Q: The target is a putative pterin-4-alpha-carbinolamine dehydratase from Spongiibacteraceae: MSEIAALSDTEVQARLESHNEWALQGSKLYRRLVFEDFVHAFGFMTQIAIVAEKIDHHPEWANVYRTVDIYLTTHEAGGVSERDFELLEKIEHLIGDR

The starting binder is an antibody Fv: VH: EVQLLESGGGVVQPGGSLRLSCAASGFTFSKYDMNWVRQAPGRGLEWVSAIGFKGDKTYYADSVKGRFTISRDNSKNTLYLQMNSLRAEDTAVYYCAKFPLDIVKSGGDDATAYWGQGTLVTVSS VL: DIVMTQSPLSLPVTPGEPASISCRSSQSLVSILGASELDWYLQKPGQSPQLLIYLVAFRYSGVPDRFSGSGSGTDFTLKISRVEAEDVGVYYCMQTLQYPFTFGQGTRLEIK

Where do they meet?

A: Mainly on the target's strands, around Tyr30 to Val34 and Ala62 to Tyr71, and on adjoining loops. Numbering runs sequentially along each chain, not by an antibody scheme. All structures and binding outcomes here are computed, not measured.

Q: Does light-chain Ser31→His, in CDR-L1, bind more tightly than the starting design?

A: No, far less tightly, by prediction. Serine only grazes target Arg32, and histidine leaves no reliable model of the complex. The ring may be too bulky, but no contacts confirm that.

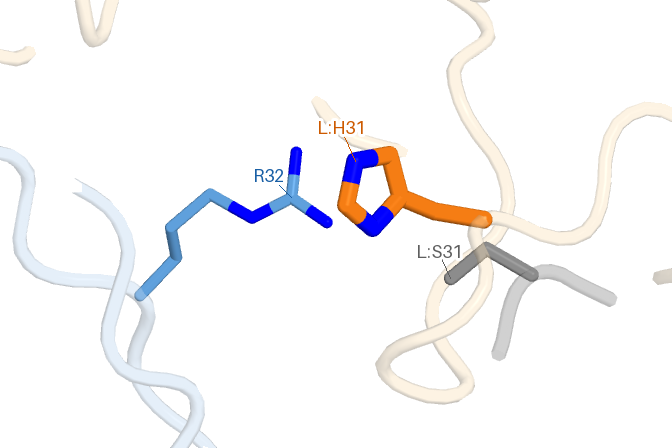
Light-chain Ser31→His beside target Arg32, with the old side chain gray, the new one orange and target residues blue. In every panel, a dashed line is a polar contact in that particular model; only those that persist from model to model count as bonds in the text.

Q: Does light-chain Leu33→Asp, in the same loop, raise binding?

A: It doesn't; predicted binding falls steeply. Leucine rests against target Ala62, Asn63, Val64, Thr67 and Asp69, whereas the aspartate design cannot be placed with confidence. A negative charge beside target Asp69 is plausibly repelled.

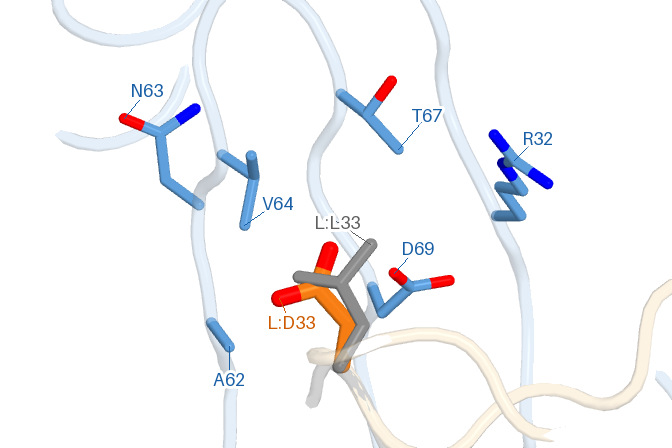
Light-chain Leu33→Asp with target Ala62, Val64 and Asp69.

Q: True or false: light-chain Leu33→Thr + Phe58→Ile would outperform the start.

A: True, as modelled, and it becomes the incumbent, the best so far and the base for further swaps. Threonine touches target Ala62 and Asp69 and hydrogen-bonds to the latter, a natural pairing of hydroxyl and carboxylate. In CDR-L2, isoleucine keeps phenylalanine's contacts with target Glu21 and Tyr30 but gives up Trp22 and Ala23. This comparison cannot divide the credit.

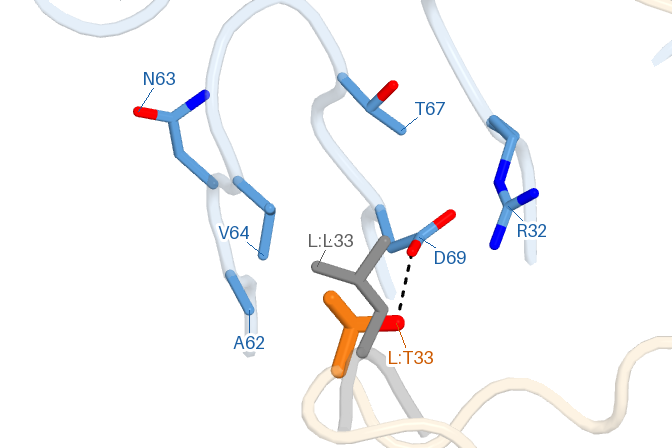
Light-chain Leu33→Thr with target Ala62, Val64 and Asp69.

Q: Is heavy-chain Asp109→Thr, in CDR-H3, a better binder than the incumbent?

A: No, it is predicted to be poorer. Aspartate has no lasting contact, while threonine hydrogen-bonds to target Arg31. However, heavy-chain Ser106 loses its packing against target Arg98, which may outweigh the gain.

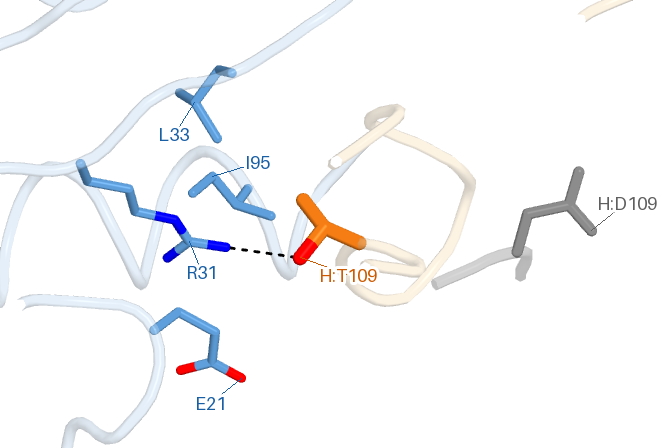
Heavy-chain Asp109→Thr near target Glu21 and Arg31, with the old binder laid onto the new pose.

Q: Does heavy-chain Asp33→Asn, in CDR-H1, bind more tightly?

A: No, less tightly in the model. Aspartate brushes target Arg66, and asparagine makes no persistent contact. Heavy-chain Lys31 gains a salt bridge to target Glu36, but removing a negative charge near the arginine may cost more.

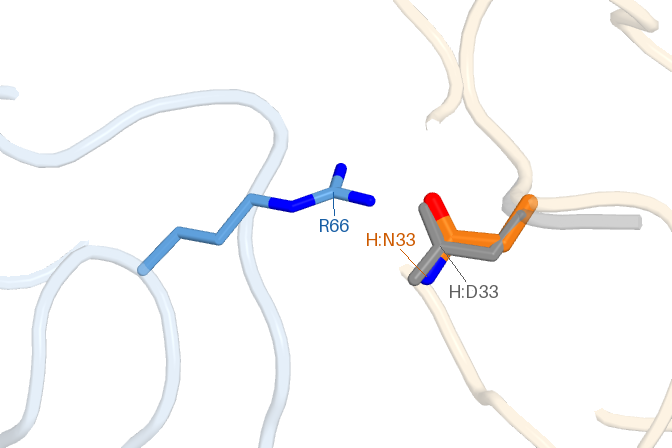
Heavy-chain Asp33→Asn beside target Arg66.

Q: Say whether heavy-chain Ile103→Thr + light-chain Ala57→Ser raises binding.

A: It doesn't; computed binding drops sharply, with no trustworthy pose. The CDR-H3 isoleucine lies against target Val34 and Phe35, while the CDR-L2 alanine skims target Ala23. Making a hydrophobic contact polar is a likely cause, though neither swap is isolated.

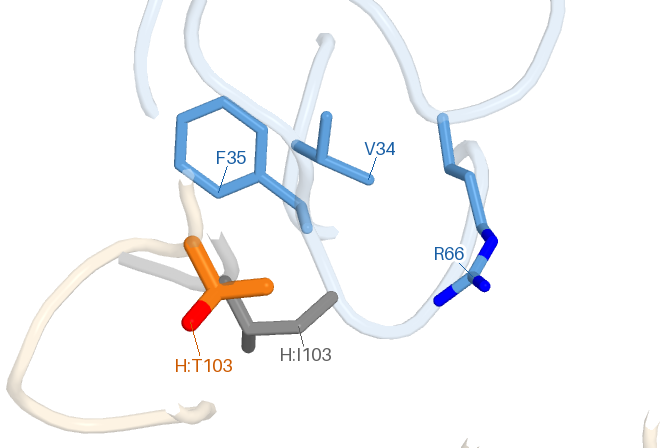
Heavy-chain Ile103→Thr with target Val34 and Phe35.

Q: True or false: heavy-chain Asp102→Pro, in CDR-H3, would outperform the incumbent.

A: False, a tie is predicted. Aspartate hardly reaches target Val34; proline packs against it and Arg32, with a backbone hydrogen bond to Val34. Meanwhile heavy-chain Phe53 loses contact with target Tyr65, perhaps cancelling the benefit. The incumbent stays.

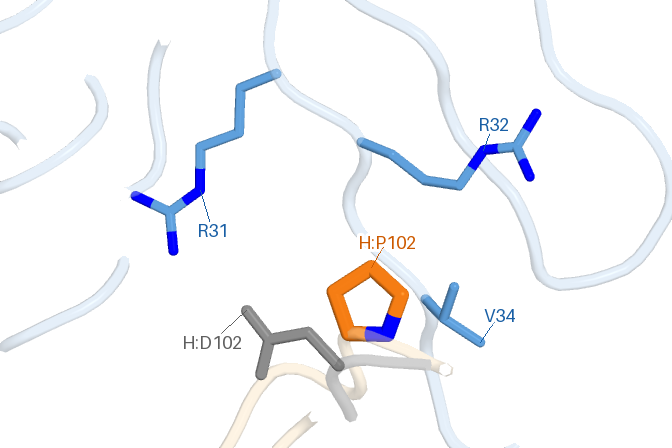
Heavy-chain Asp102→Pro with target Arg32 and Val34.

Q: Is heavy-chain Lys31→Trp + heavy-chain Asp109→Thr + light-chain Ser36→Asn a better binder?

A: Yes, it is predicted to be better, and all three swaps carry forward. In CDR-H1, tryptophan keeps lysine's backbone hydrogen bond to target Arg66. Threonine again bonds to target Arg31, and the CDR-L1 asparagine just reaches target Gln25, where serine has no stable contact.

Elsewhere, heavy-chain Ser106 lets go of target Arg98, but heavy-chain Gly107 gains a backbone hydrogen bond to it, and light-chain Gly71 gains one to target Gln25. Since threonine alone does worse, the gain seems to need at least one of its companions.

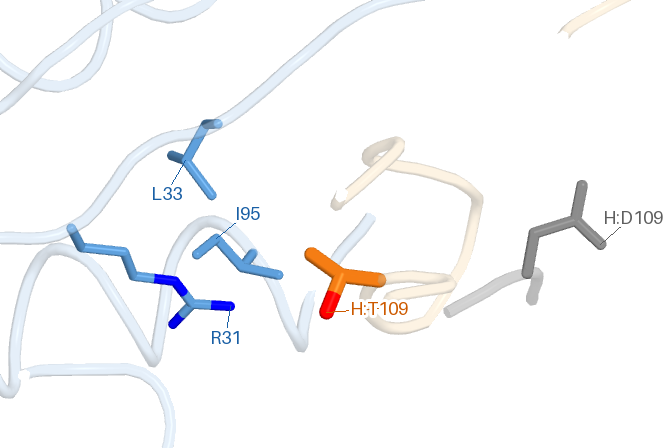
Heavy-chain Asp109→Thr near target Arg31, Leu33 and Ile95, with the old binder laid onto the new pose.

Q: Does reverting light-chain Ile58→Phe give tighter binding than this new incumbent?

A: No, modelled binding is about as tight, so isoleucine stays. The ring adds target Trp22 and Ala23 back to Glu21 and Tyr30, while light-chain Gly71 loses its bond to target Gln25. The tie hints that light-chain Thr33 drives the earlier paired gain, although the background now differs.

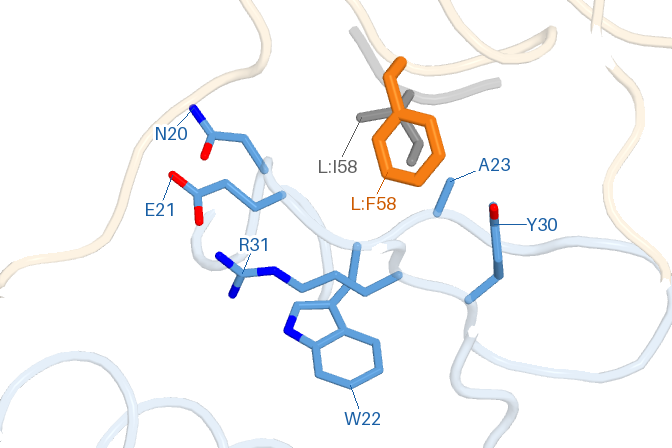
Light-chain Ile58→Phe with target Glu21, Trp22, Ala23 and Tyr30.

Q: Does heavy-chain Asp102→Pro raise binding on this background?

A: It does, by prediction, and joins the incumbent. Here aspartate already makes the backbone hydrogen bond with target Val34. Proline keeps it and adds packing against target Arg32 and Val34, this time with no loss elsewhere. That may explain why the same swap ties in one setting and helps in another.

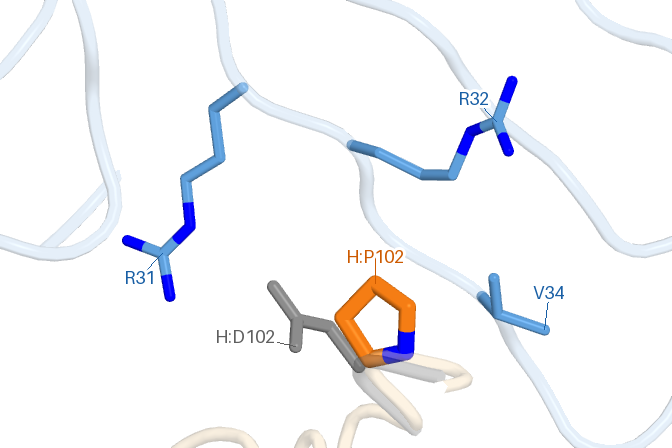
Heavy-chain Asp102→Pro with target Arg31, Arg32 and Val34.

Q: True or false: heavy-chain Val104→Ile + Gly107→Ile, both in CDR-H3, would outperform the incumbent.

A: False, it is expected to underperform. Ile104 retains valine's contacts with target Leu33 and Phe35 and its backbone bond with Val34, but trades Arg98 for Ile95. Glycine's light touch on target Ile95, Gly96 and Arg98 disappears, as does a hydrogen bond the incumbent makes from heavy-chain Thr109 to target Glu21. The added bulk may shift the loop.

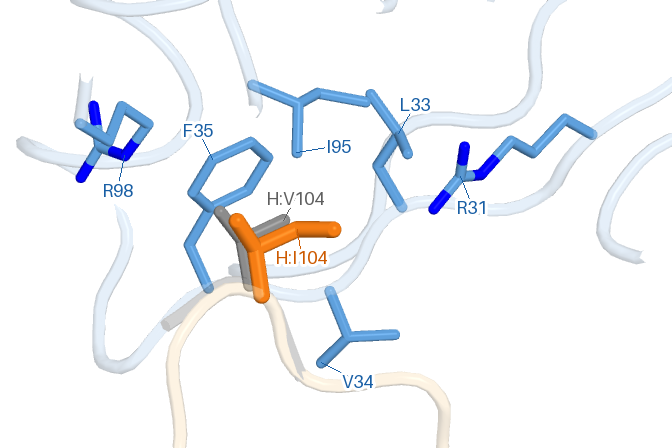
Heavy-chain Val104→Ile with target Leu33, Phe35, Ile95 and Arg98.

Q: Is heavy-chain Ser106→Glu, in the same loop, a better binder?

A: No, the predictions put them on par, and serine stays. It grazes target Arg98, but glutamate forms no lasting contact despite its complementary charge. Heavy-chain Val104 also loses touch with that arginine, apparently at little cost.

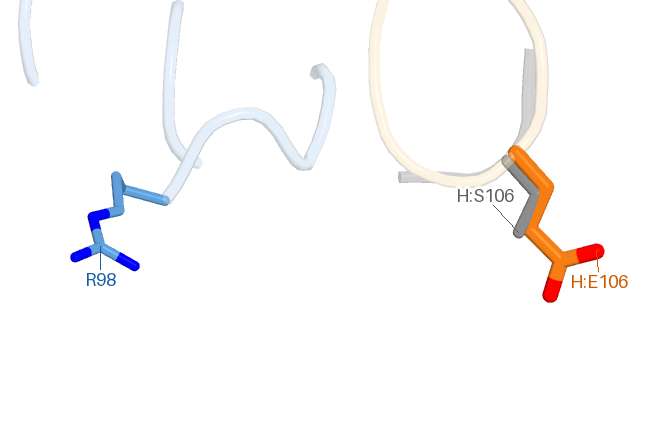
Heavy-chain Ser106→Glu beside target Arg98.

Q: Does heavy-chain Pro102→Glu + Val104→Tyr + Ser106→Gln bind more tightly?

A: No, far less tightly, as computed. Glutamate exchanges proline's packing on target Arg32 and Val34 for Glu21 and Leu33, and forms a salt bridge with Arg31. Tyrosine keeps target Phe35 and gains Ile95 but loses Leu33 and Arg98, while glutamine lacks serine's faint contact with Arg98.

The backbone bonds to target Val34 survive, and heavy-chain Gly108 adds one to target Ile95, but heavy-chain Thr109 loses its bonds to target Glu21 and Arg31. The new contacts seem poor substitutes, though no single swap can be blamed.

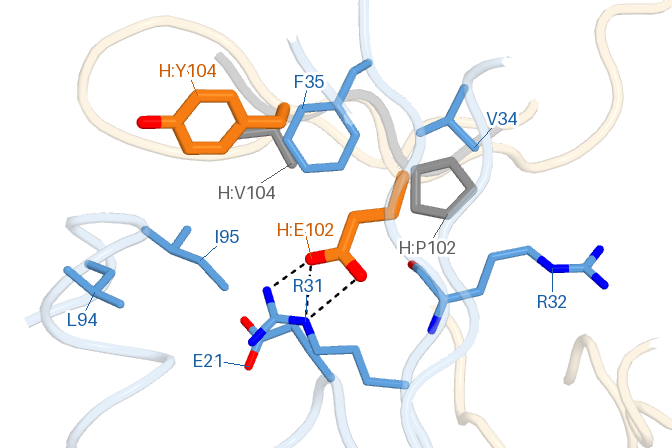
Heavy-chain Pro102→Glu + Val104→Tyr with target Glu21, Arg31, Val34, Phe35 and Ile95.

Q: Say whether light-chain Leu55→Asn, in CDR-L2, raises binding.

A: It doesn't; it lowers predicted binding. Leucine sits against target Tyr30 and Arg32 and makes a backbone hydrogen bond to Gln25. Asparagine keeps only Tyr30, suggesting that a polar amide covers this surface less well.

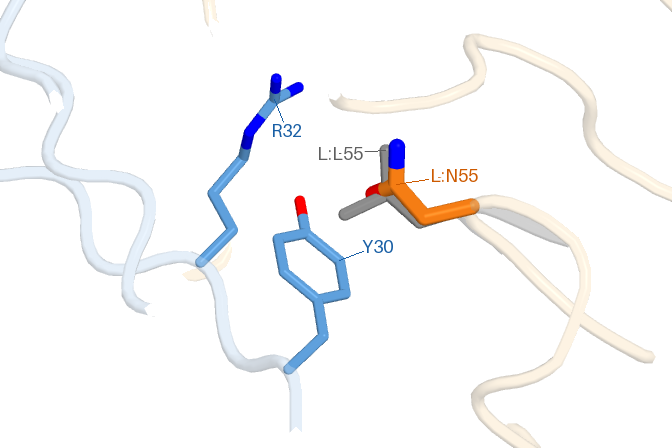
Light-chain Leu55→Asn with target Tyr30 and Arg32.

Q: True or false: heavy-chain Leu101→Asp + Val104→Tyr, in CDR-H3, would outperform the incumbent.

A: False, it is predicted to fall far short. Leucine covers target Val34, whereas aspartate holds onto nothing. Tyrosine again trades target Leu33 and Arg98 for Ile95. Both designs with this tyrosine fare very poorly, but it never appears alone, and the lost leucine packing could matter as much.

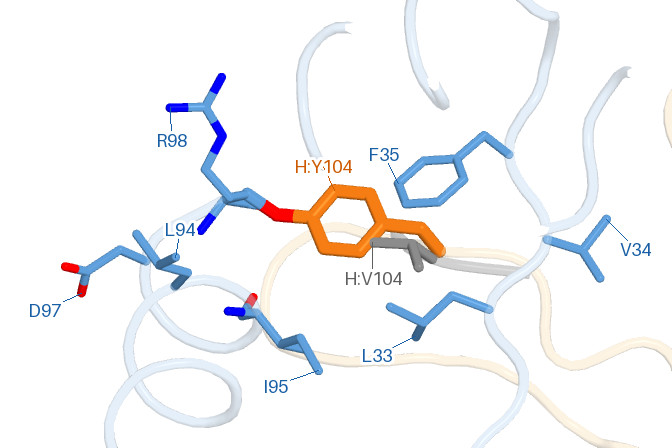
Heavy-chain Val104→Tyr with target Leu33, Phe35, Ile95 and Arg98.

Q: Which design comes out best?

A: The one with heavy-chain Lys31→Trp + Asp102→Pro + Asp109→Thr and light-chain Leu33→Thr + Ser36→Asn + Phe58→Ile. It has a confidently modelled interface and is predicted to bind far better than the start: VH: EVQLLESGGGVVQPGGSLRLSCAASGFTFSWYDMNWVRQAPGRGLEWVSAIGFKGDKTYYADSVKGRFTISRDNSKNTLYLQMNSLRAEDTAVYYCAKFPLPIVKSGGTDATAYWGQGTLVTVSS VL: DIVMTQSPLSLPVTPGEPASISCRSSQSLVSITGANELDWYLQKPGQSPQLLIYLVAIRYSGVPDRFSGSGSGTDFTLKISRVEAEDVGVYYCMQTLQYPFTFGQGTRLEIK

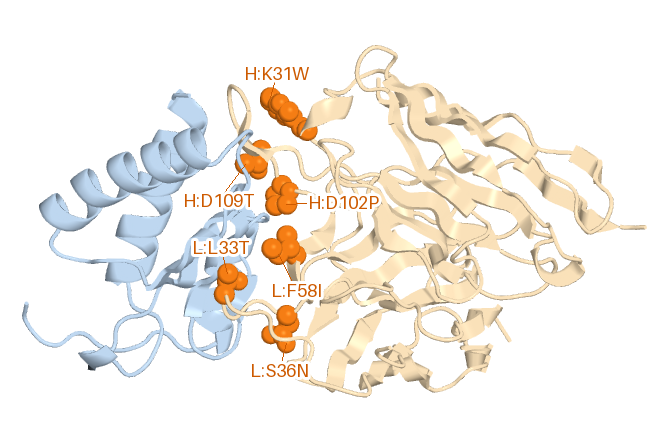
The final complex, with the target pale blue, the binder pale orange and side chains that differ from the start as orange spheres.

Q: What does this target want from a binder?

A: The predictions favor a hydrophobic CDR-H3 along target Arg32 to Phe35: heavy-chain Leu101, Pro102, Ile103 and Val104, with backbone hydrogen bonds to target Val34. Heavy-chain Thr109 bonds to target Glu21 and Arg31, but is favored only in combination. Heavy-chain Trp31, Phe53 and Lys54 meet the target's Tyr65 and Arg66 loop.

They also favor a small hydroxyl side chain at light-chain 33, facing target Asp69, and nonpolar ones at light-chain 55 and 58 against target Tyr30, with isoleucine or phenylalanine serving at 58. CDR-L1 keeps its backbone bonds to target Tyr71 and the salt bridge from light-chain Glu37 to target Arg32.

They disfavor aspartate at light-chain 33, histidine at light-chain 31, and asparagine at light-chain 55 or heavy-chain 33. Judging from combined swaps only, polar replacements and extra bulk in CDR-H3's hydrophobic stretch are also best avoided.